# Designing a nanobody against a glutaredoxin-like protein

The target is a glutaredoxin-like protein from an animal (Eumetazoa), and the sequence may cover just one domain of it.

Target sequence: MSNSVLFKRFINSILATKLEAKCHNGYVFGARQLCSRILPTLTMYTKEECSLCDDARLILEEYKHRYRFEEVYITDKGNEEWYMKYKYDIPVFHLNGTFLMKHRVDRNLLEERLTEYEKK

The site comprises a helical stretch within target E80–K87, the loop residues Y88 and D89, and the strand residues V92, F99 and K102. The binder is a nanobody, numbered sequentially along its chain rather than by an antibody scheme.

Starting nanobody: QVQLQESGGGLVQPGGSLRLSCAASGSTFSELPMGWYRQPPGKQREWVATISKDGETGYADSVKGRFAISRDNAKNTVYLQMNDLKPEDTAVYYCNANDGPEESWGQGTQVTVSS

Backbone model:
């Protein structure tokens, strides 16, 4: 390989490292979509043998690329606070730690809240 | 919207007892789980106890057998009976009502366990 080709490879490696610059407002050198990949966390408070929870999982599959999914089993040891709080309301959903919906997936509300987040 | 006001805190010696009260105002008290949380000095707020609308109770391991939560729906009041108090029970105690979309918190009442 010529010295010119090796130098260009070296420069490109340095430029690639500098592209780690903090992403703000979704733009780095016009790479808008790369900067908007921070997904909100959707938390489902659930339990074993919960048909409403199973129904919700099926619906939520349609949106799975738009959030990071987390389950909290309220019946597990260490989750007694959530058991007492939510046992009559399962499944309960939080988006980024804030209450979103309970019992059933509200598609309109979920779509609205995910769209609002994605506009950032 | 539920407004909450705690009372009954104070200074007590180890092994002593106190009863906290939480008066609620608002239209939905009897339909809500009610709870007590506490914030020890320099630490994060932690769950203490919850009572469901049906009267089922749950407790943090650190207070099981010493604390008892109860509710009186006719008076819109939740109580926390604290027995066999220890220095580690020193904290600001907060009443909580959770209706899902919104949580309500009282202003807190100080409990100090010291010899």
């Amino acid at each position: 390989m010529s010295n010119s080709v090796l130098f260009k490879r070296f420069i490109n490696s340095i430029l690639a490292t500098k592209l780690e610059a903090k992403c703000h407002n979704g733009y780095v050198f016009g790479a808008r979509q790369l900067c908007s990949r921070i997904l909100p966390t959707l938390t489902m408070y659930t339990k074993e043998e919960c048909s409403l929870c199973d129904d919700a999982r099926l619906i939520l599959e349609e949106y799975k690329h738009r959030y990071r999914f987390e389950e909290v089993y309220i019946t597990d040891k260490g989750n007694e606070e959530w058991y007492m709080k939510y046992k009559y309301d399962i499944p309960v959903f939080h988006l980024n730690g804030t209450f979103l919906m309970k019992h059933r997936v509200d598609r309109n509300l979920l779509e609205e809240r995910l769209t609002e987040y994605e506009k950032k | 919207q539920v407004q909450l006001q705690e009372s009954g805190g104070g200074l007590v010696q180890p092994g002593g007892s106190l009863r906290l009260s939480c008066a609620a105002s608002g239209s939905t008290f009897s339909e809500l789980p009610m709870g007590w949380y506490r914030q020890p000095p320099g630490k994060q707020r932690e769950w203490v106890a919850t009572i469901s609308k049906d009267g089922e109770t749950g407790y943090a391991d650190s207070v099981k057998g010493r604390f008892a939560i109860s509710r009186d729906n006719a008076k819109n009041t939740v109580y926390l009976q604290m027995n066999d108090l220890k220095p580690e029970d020193t904290a600001v105690y907060y009443c909580n009502a959770n209706d899902g979309p919104e949580e309500s918190w009282g202003q807190g009442t100080q409990v100090t366990v010291s010899s």

Every structure and outcome here is a computer prediction, and none has been measured. Residues belong to the nanobody unless identified as the target's. Each mutant is built on the best design so far, called the reference, and compared with it.

At the start, framework residues Y37 and W47 lie against target E81. CDR2 faces target M84, K87 and Y88, while CDR3 reaches target K85 and F99.

## CDR2 and CDR3 along the helix

T50W/S52V/E56A/G100R replaces T50, which rests on target M84, and E56, which forms a salt bridge with target K87. S52 only grazes the site, as G100 does target F99. Does this do anything to binding?

Yes, predicted binding is far weaker, and the model finds no reliable pose. Losing the salt bridge and adding bulk are both plausible causes.

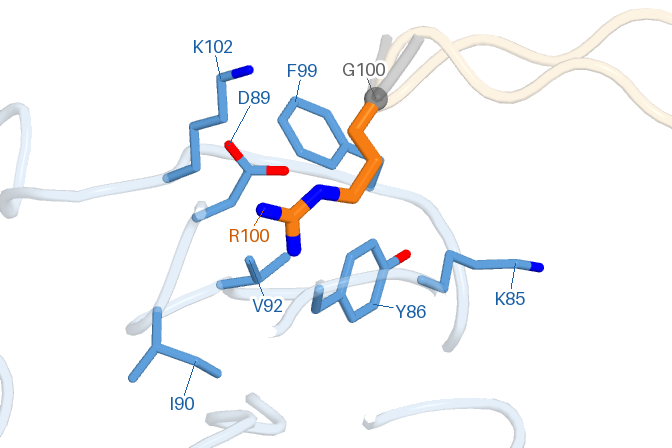
G100R, overlaid on the earlier pose near target Y86, D89, F99 and K102, with the old side chain gray, the new one orange and target residues blue. Only one of the repeated predictions is pictured each time, with dashes for its possible hydrogen bonds; a bond that most other predictions lack is treated as absent in the text.

G58 skims target M84, and N98 lies against target K85. Where does G58D/N98H land relative to the reference?

Far below it in the prediction, with no dependable placement. Glycine may be hard to replace so near the helix, though histidine could equally be responsible.

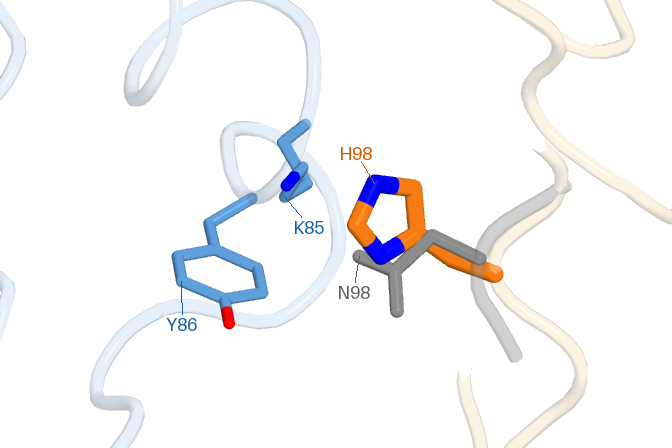
N98H, overlaid on the earlier pose beside target K85 and Y86.

D54 hydrogen-bonds to target Y88, E56 pairs with target K87, G58 sits near target M84, and P101 rests on target F99. Does making them all aromatic, in D54F/E56W/G58F/P101Y, impair binding?

Yes, modelled binding is severely impaired, and the pose is uncertain. Rings offer more surface to bury, but they need room and cannot reproduce an acid's attraction to lysine.

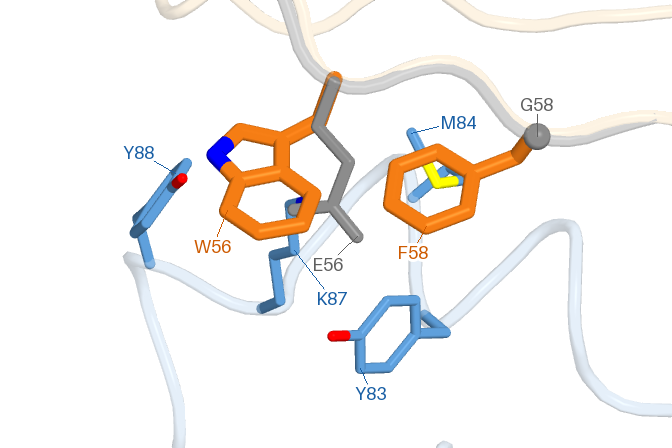
E56W and G58F, overlaid on the earlier pose beside target Y83, M84, K87 and Y88.

D54Y/G100Y alters the aspartate bonded to target Y88 and the glycine at the edge of target F99. Does it change binding at all?

Yes, it greatly weakens predicted binding and leaves no trustworthy pose. The aspartate's hydrogen bond may matter, or tyrosine may fit poorly at either position.

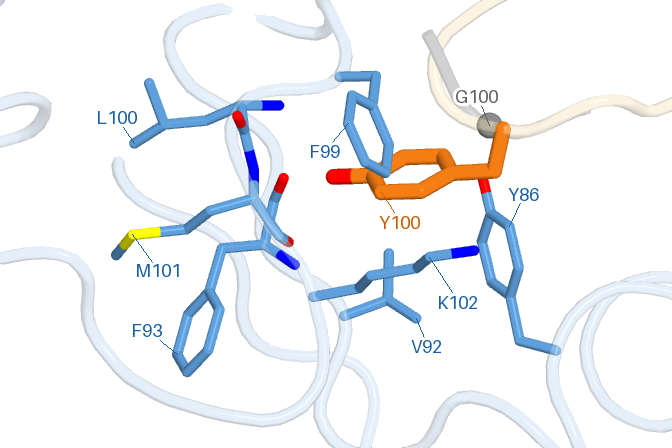
G100Y, overlaid on the earlier pose near target Y86, V92, F99 and K102.

S52 lightly touches target M84, K87 and Y88, and G58 brushes target M84. Where does S52M/G58Q stand?

Far below the reference, with no convincing computed complex. These small residues may occupy spaces too tight for long side chains.

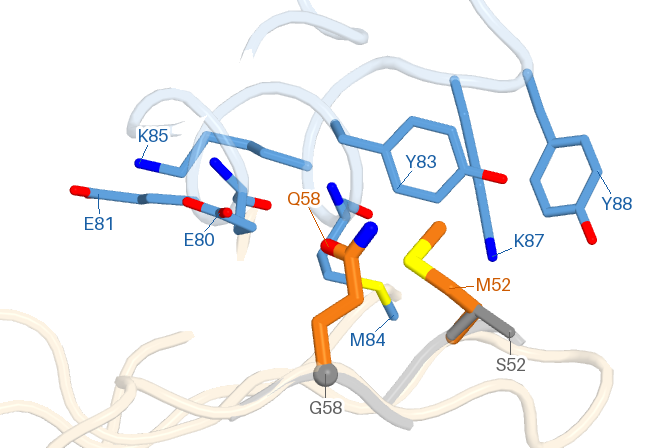
S52M and G58Q, overlaid on the earlier pose near target M84, K87 and Y88.

E56 and E103 form salt bridges with target K87 and K85, respectively. Does E56F/E103Q hurt binding?

Yes, predicted binding falls sharply, and the nanobody cannot be placed reliably. Both replacements are neutral, so lost charge pairing is a likely reason.

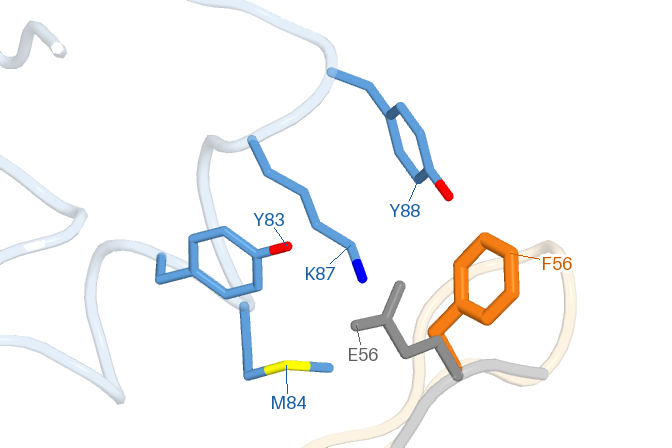
E56F, overlaid on the earlier pose beside target Y83, M84, K87 and Y88.

## The hydrophobic surface around target M84 and F99

T50 sits against target M84, and P101 against target F99. Does T50I/P101L have any effect?

Yes, binding is predicted to be much weaker, with no secure pose. Both new residues suit greasy neighbors in principle, but removing proline may loosen CDR3.

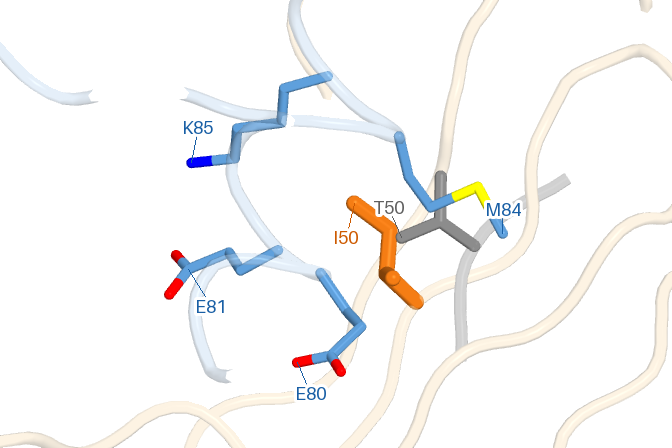
T50I beside target E80, E81, M84 and K85.

T57N/P101V changes a threonine that just reaches target M84 and the proline on target F99. Where does it land?

Far below the reference in the model, without a dependable pose. Every mutant lacking P101 has fared badly, which suggests a role in shaping the loop, although each carries other mutations.

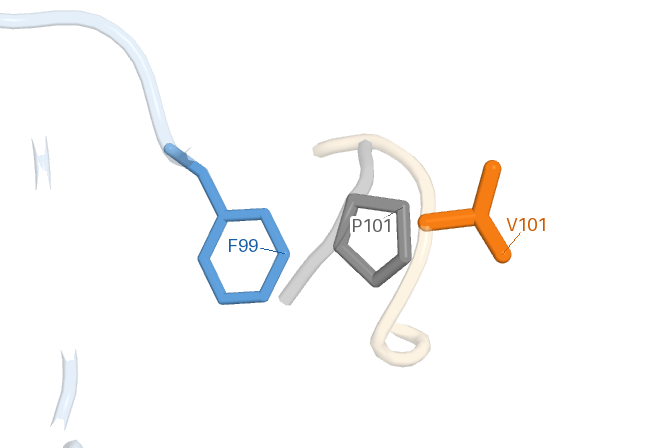
P101V, overlaid on the earlier pose beside target F99.

T57 has only slight contact with target M84, as does G100 with target F99. Does T57E/G100L impair binding?

No, predicted binding improves, and this mutant becomes the reference. L100 nestles against target Y86, D89, V92's neighbor F99 and K102, while E57 stays peripheral. E56 also gains contact with target M84, and N98 hydrogen-bonds to the backbone of target K85.

Leucine probably helps by filling space beside the aromatic rings, perhaps fitting where arginine and tyrosine do not. Its effect is not separated from that of T57E.

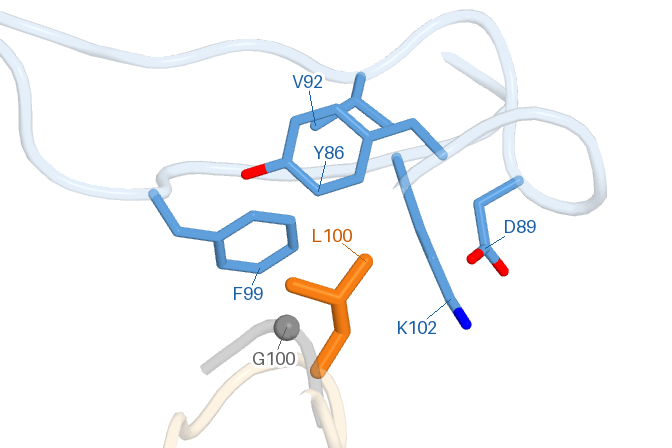
G100L among target Y86, D89, V92, F99 and K102.

P33 in CDR1, I51 and S52 all skim target M84, while T50 presses against it. Does P33T/T50L/I51T/S52A do anything to binding?

Yes, it strengthens modelled binding, and all four mutations are carried forward. L50 covers target M84 and K85, while the other three remain light contacts. D54 gains a salt bridge to target K87, and E56 now lies against target Y83 and hydrogen-bonds to it.

Leucine suits methionine and the carbon chain of lysine, and may let CDR2 settle more closely. The credit belongs to the group.

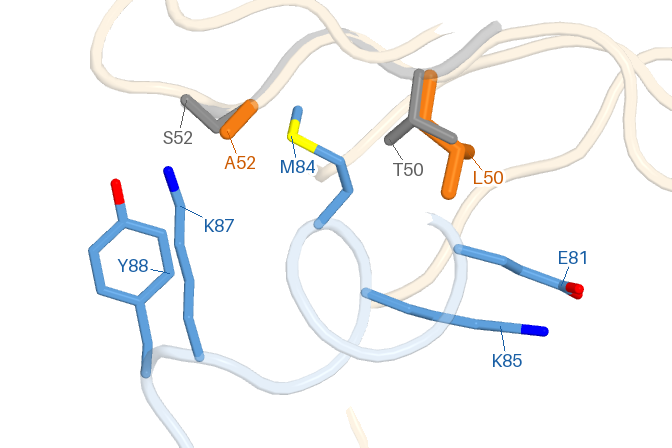
T50L and S52A near target E81, M84, K85, K87 and Y88.

## Around target Y83 to Y88

K53 now leans on target Y88, and E56 engages target Y83, M84 and K87. Where does K53V/E56Y land relative to the reference?

Far below it in predicted binding. V53 has no consistent contact, and Y56 keeps only target M84. Valine probably lacks lysine's reach, and tyrosine cannot supply the salt bridge.

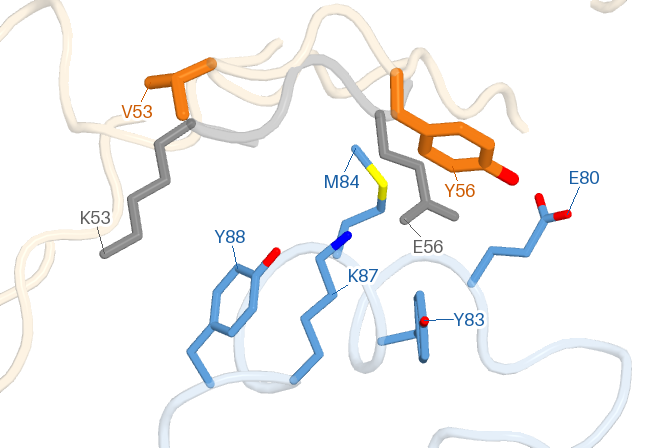
E56Y and K53V near target Y83, M84, K87 and Y88.

A52S/L100G restores two starting residues. A52 grazes target M84, K87 and Y88, while L100 fills the patch around target Y86, V92 and F99 and bonds through its backbone to target K102. Is binding impaired?

Yes, predicted binding is weaker. S52 gains a hydrogen bond to target K87, but G100 hardly reaches the target, and N98 loses its bond to the backbone of target K85. The emptied patch probably costs more than serine returns.

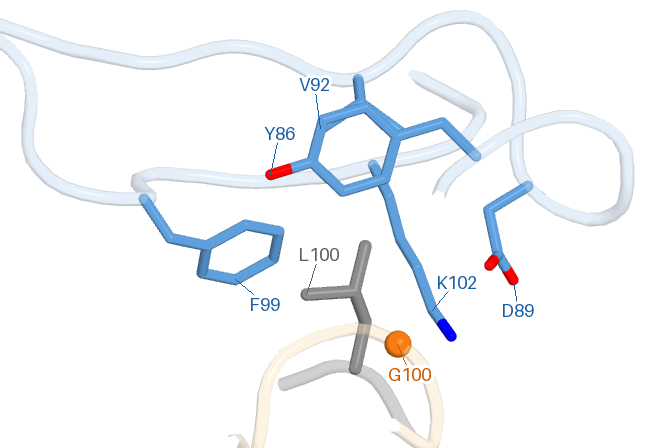
L100G among target Y86, D89, V92, F99 and K102.

N98 rests on target K85 and hydrogen-bonds to its backbone, whereas D99 makes no lasting contact. Does N98F/D99R affect binding?

Yes, computed binding strengthens, making this the new reference. F98 gives up the hydrogen bond but lies against both target K85 and Y86, and R99 remains out of contact. N96 gains a hydrogen bond to target K85, and A52 and the D54 backbone engage target Y88.

The ring's broader coverage is a plausible explanation, though the charge reversal at position 99 could act indirectly.

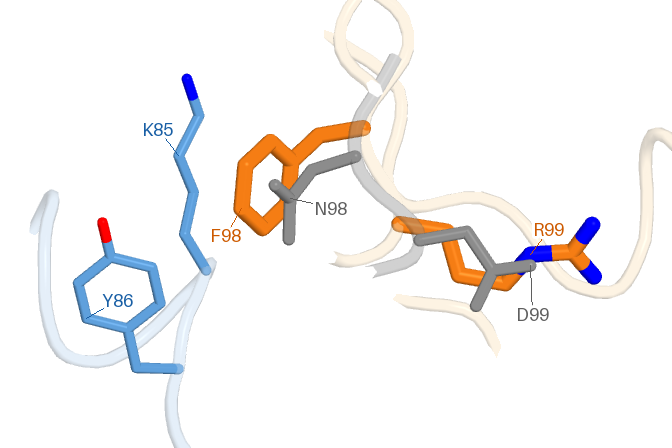
N98F and D99R near target K85 and Y86.

L50 covers target M84 and K85, and L100 occupies the patch around target F99. Where does L50R/L100I fall?

Below the reference in the prediction. I100 touches the same residues as leucine, but R50 brings a positive charge close to target K85, which loses its hydrogen bonds with Y37 and N96. Repulsion seems the likelier cause, although isoleucine's different shape could contribute.

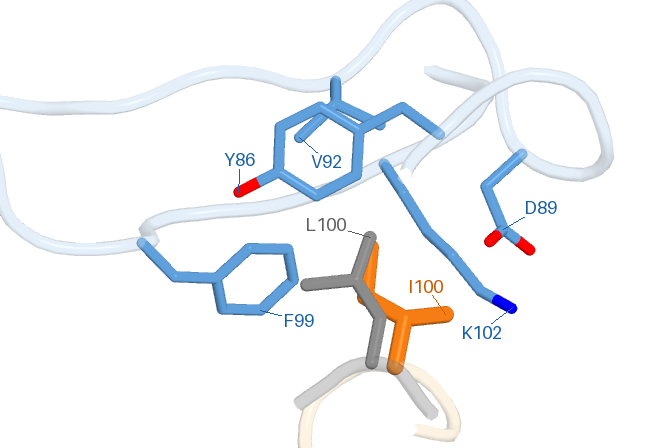
L100I among target Y86, D89, V92, F99 and K102.

A52 sits against target Y88, while D54 hydrogen-bonds to that tyrosine and pairs with target K87. Does A52F/D54N impair binding?

Yes, predicted binding drops steeply, and no reliable pose emerges. Phenylalanine may crowd the loop, and asparagine keeps aspartate's shape but not its charge.

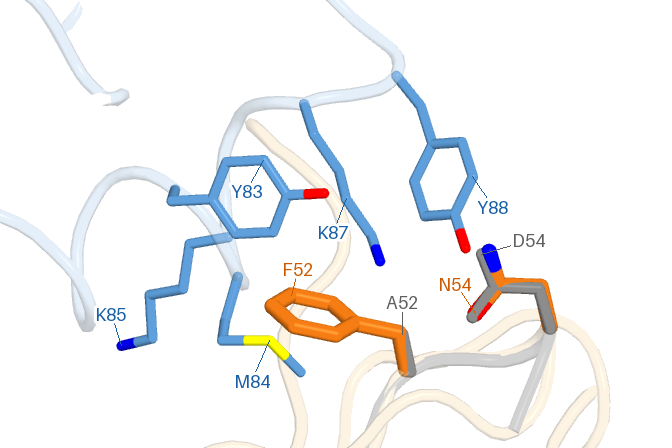
A52F and D54N, overlaid on the earlier pose near target M84, K87 and Y88.

T51 and E57 brush target M84, K53 leans on target Y88, and F98 spans target K85 and Y86. Does T51I/K53R/E57D/F98L do anything to binding?

Not really: the predicted effect is about neutral, and the reference stays. I51, R53 and D57 keep the same contacts, while L98 retains only target K85. Hydrogen bonds from Y37, N96 and the D54 backbone disappear, so the contacts do not explain the even result.

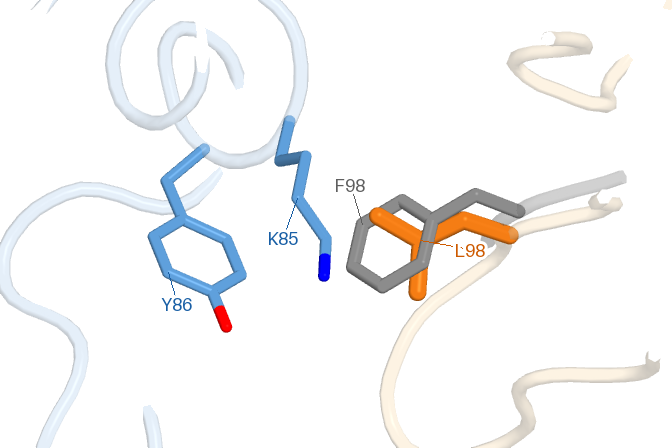
F98L beside target K85 and Y86.

E56 hydrogen-bonds to target Y83 and pairs with target K87, while F98 covers target K85 and Y86. Where does E56L/F98W land?

Far below the reference in modelled binding. W98 keeps the packing and adds a hydrogen bond to the backbone of target K85, though bonds from N96 and the D54 backbone are lost. L56 touches target Y83, M84 and K87 but makes no polar bonds. Losing glutamate is the likelier cause, since every mutant replacing it fares badly.

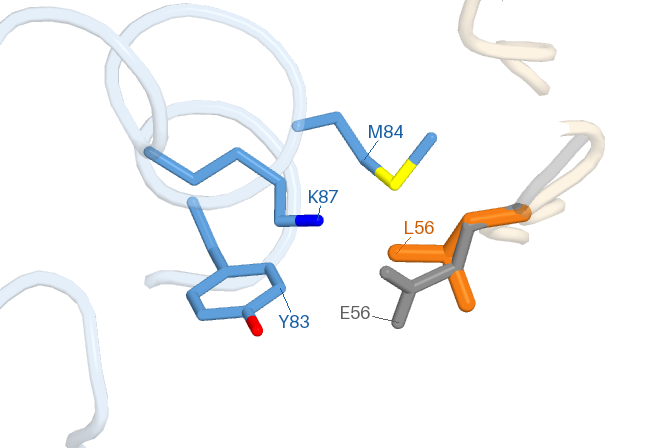
E56L beside target Y83, M84 and K87.

## The whole interface

The best design carries P33T/T50L/I51T/S52A/T57E/N98F/D99R/G100L. It is predicted to bind far better than the start, and the model is confident in its interface.

Final nanobody: QVQLQESGGGLVQPGGSLRLSCAASGSTFSELTMGWYRQPPGKQREWVALTAKDGEEGYADSVKGRFAISRDNAKNTVYLQMNDLKPEDTAVYYCNAFRLPEESWGQGTQVTVSS

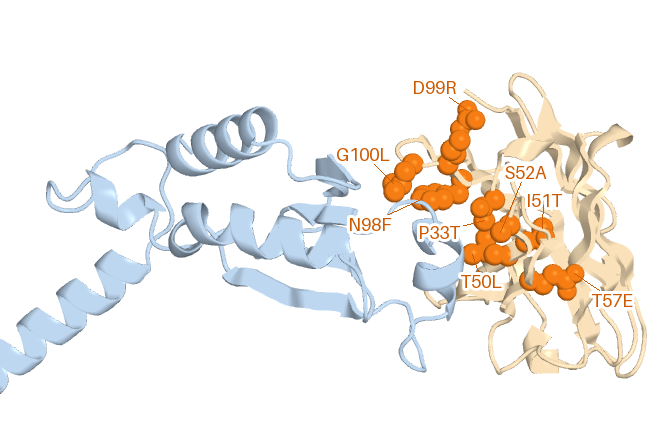
The final complex, with the target pale blue, the nanobody pale orange and side chains that differ from the start as orange spheres.

What does this target want from a binder? Because mutations always come in groups, the preferences at single positions are inferences.

The predictions favor acids facing the target's lysines: D54 and E56 at target K87, and E103 at target K85. D54 and E56 also hydrogen-bond to target Y88 and Y83, respectively. Alongside them, the predictions favor moderate hydrophobic bulk: leucine at 50 over target M84, phenylalanine or perhaps leucine at 98 against target K85, and leucine at 100 among target Y86, V92 and F99.

The best-ranked designs keep position 52 small, a long basic side chain at 53 against target Y88, glycine at 58 and proline at 101, with framework Y37 and W47 on target E81. The predictions disfavor neutralizing the interface acids, crowding CDR2 with large rings, emptying position 100, and placing a positive charge at 50 beside target K85.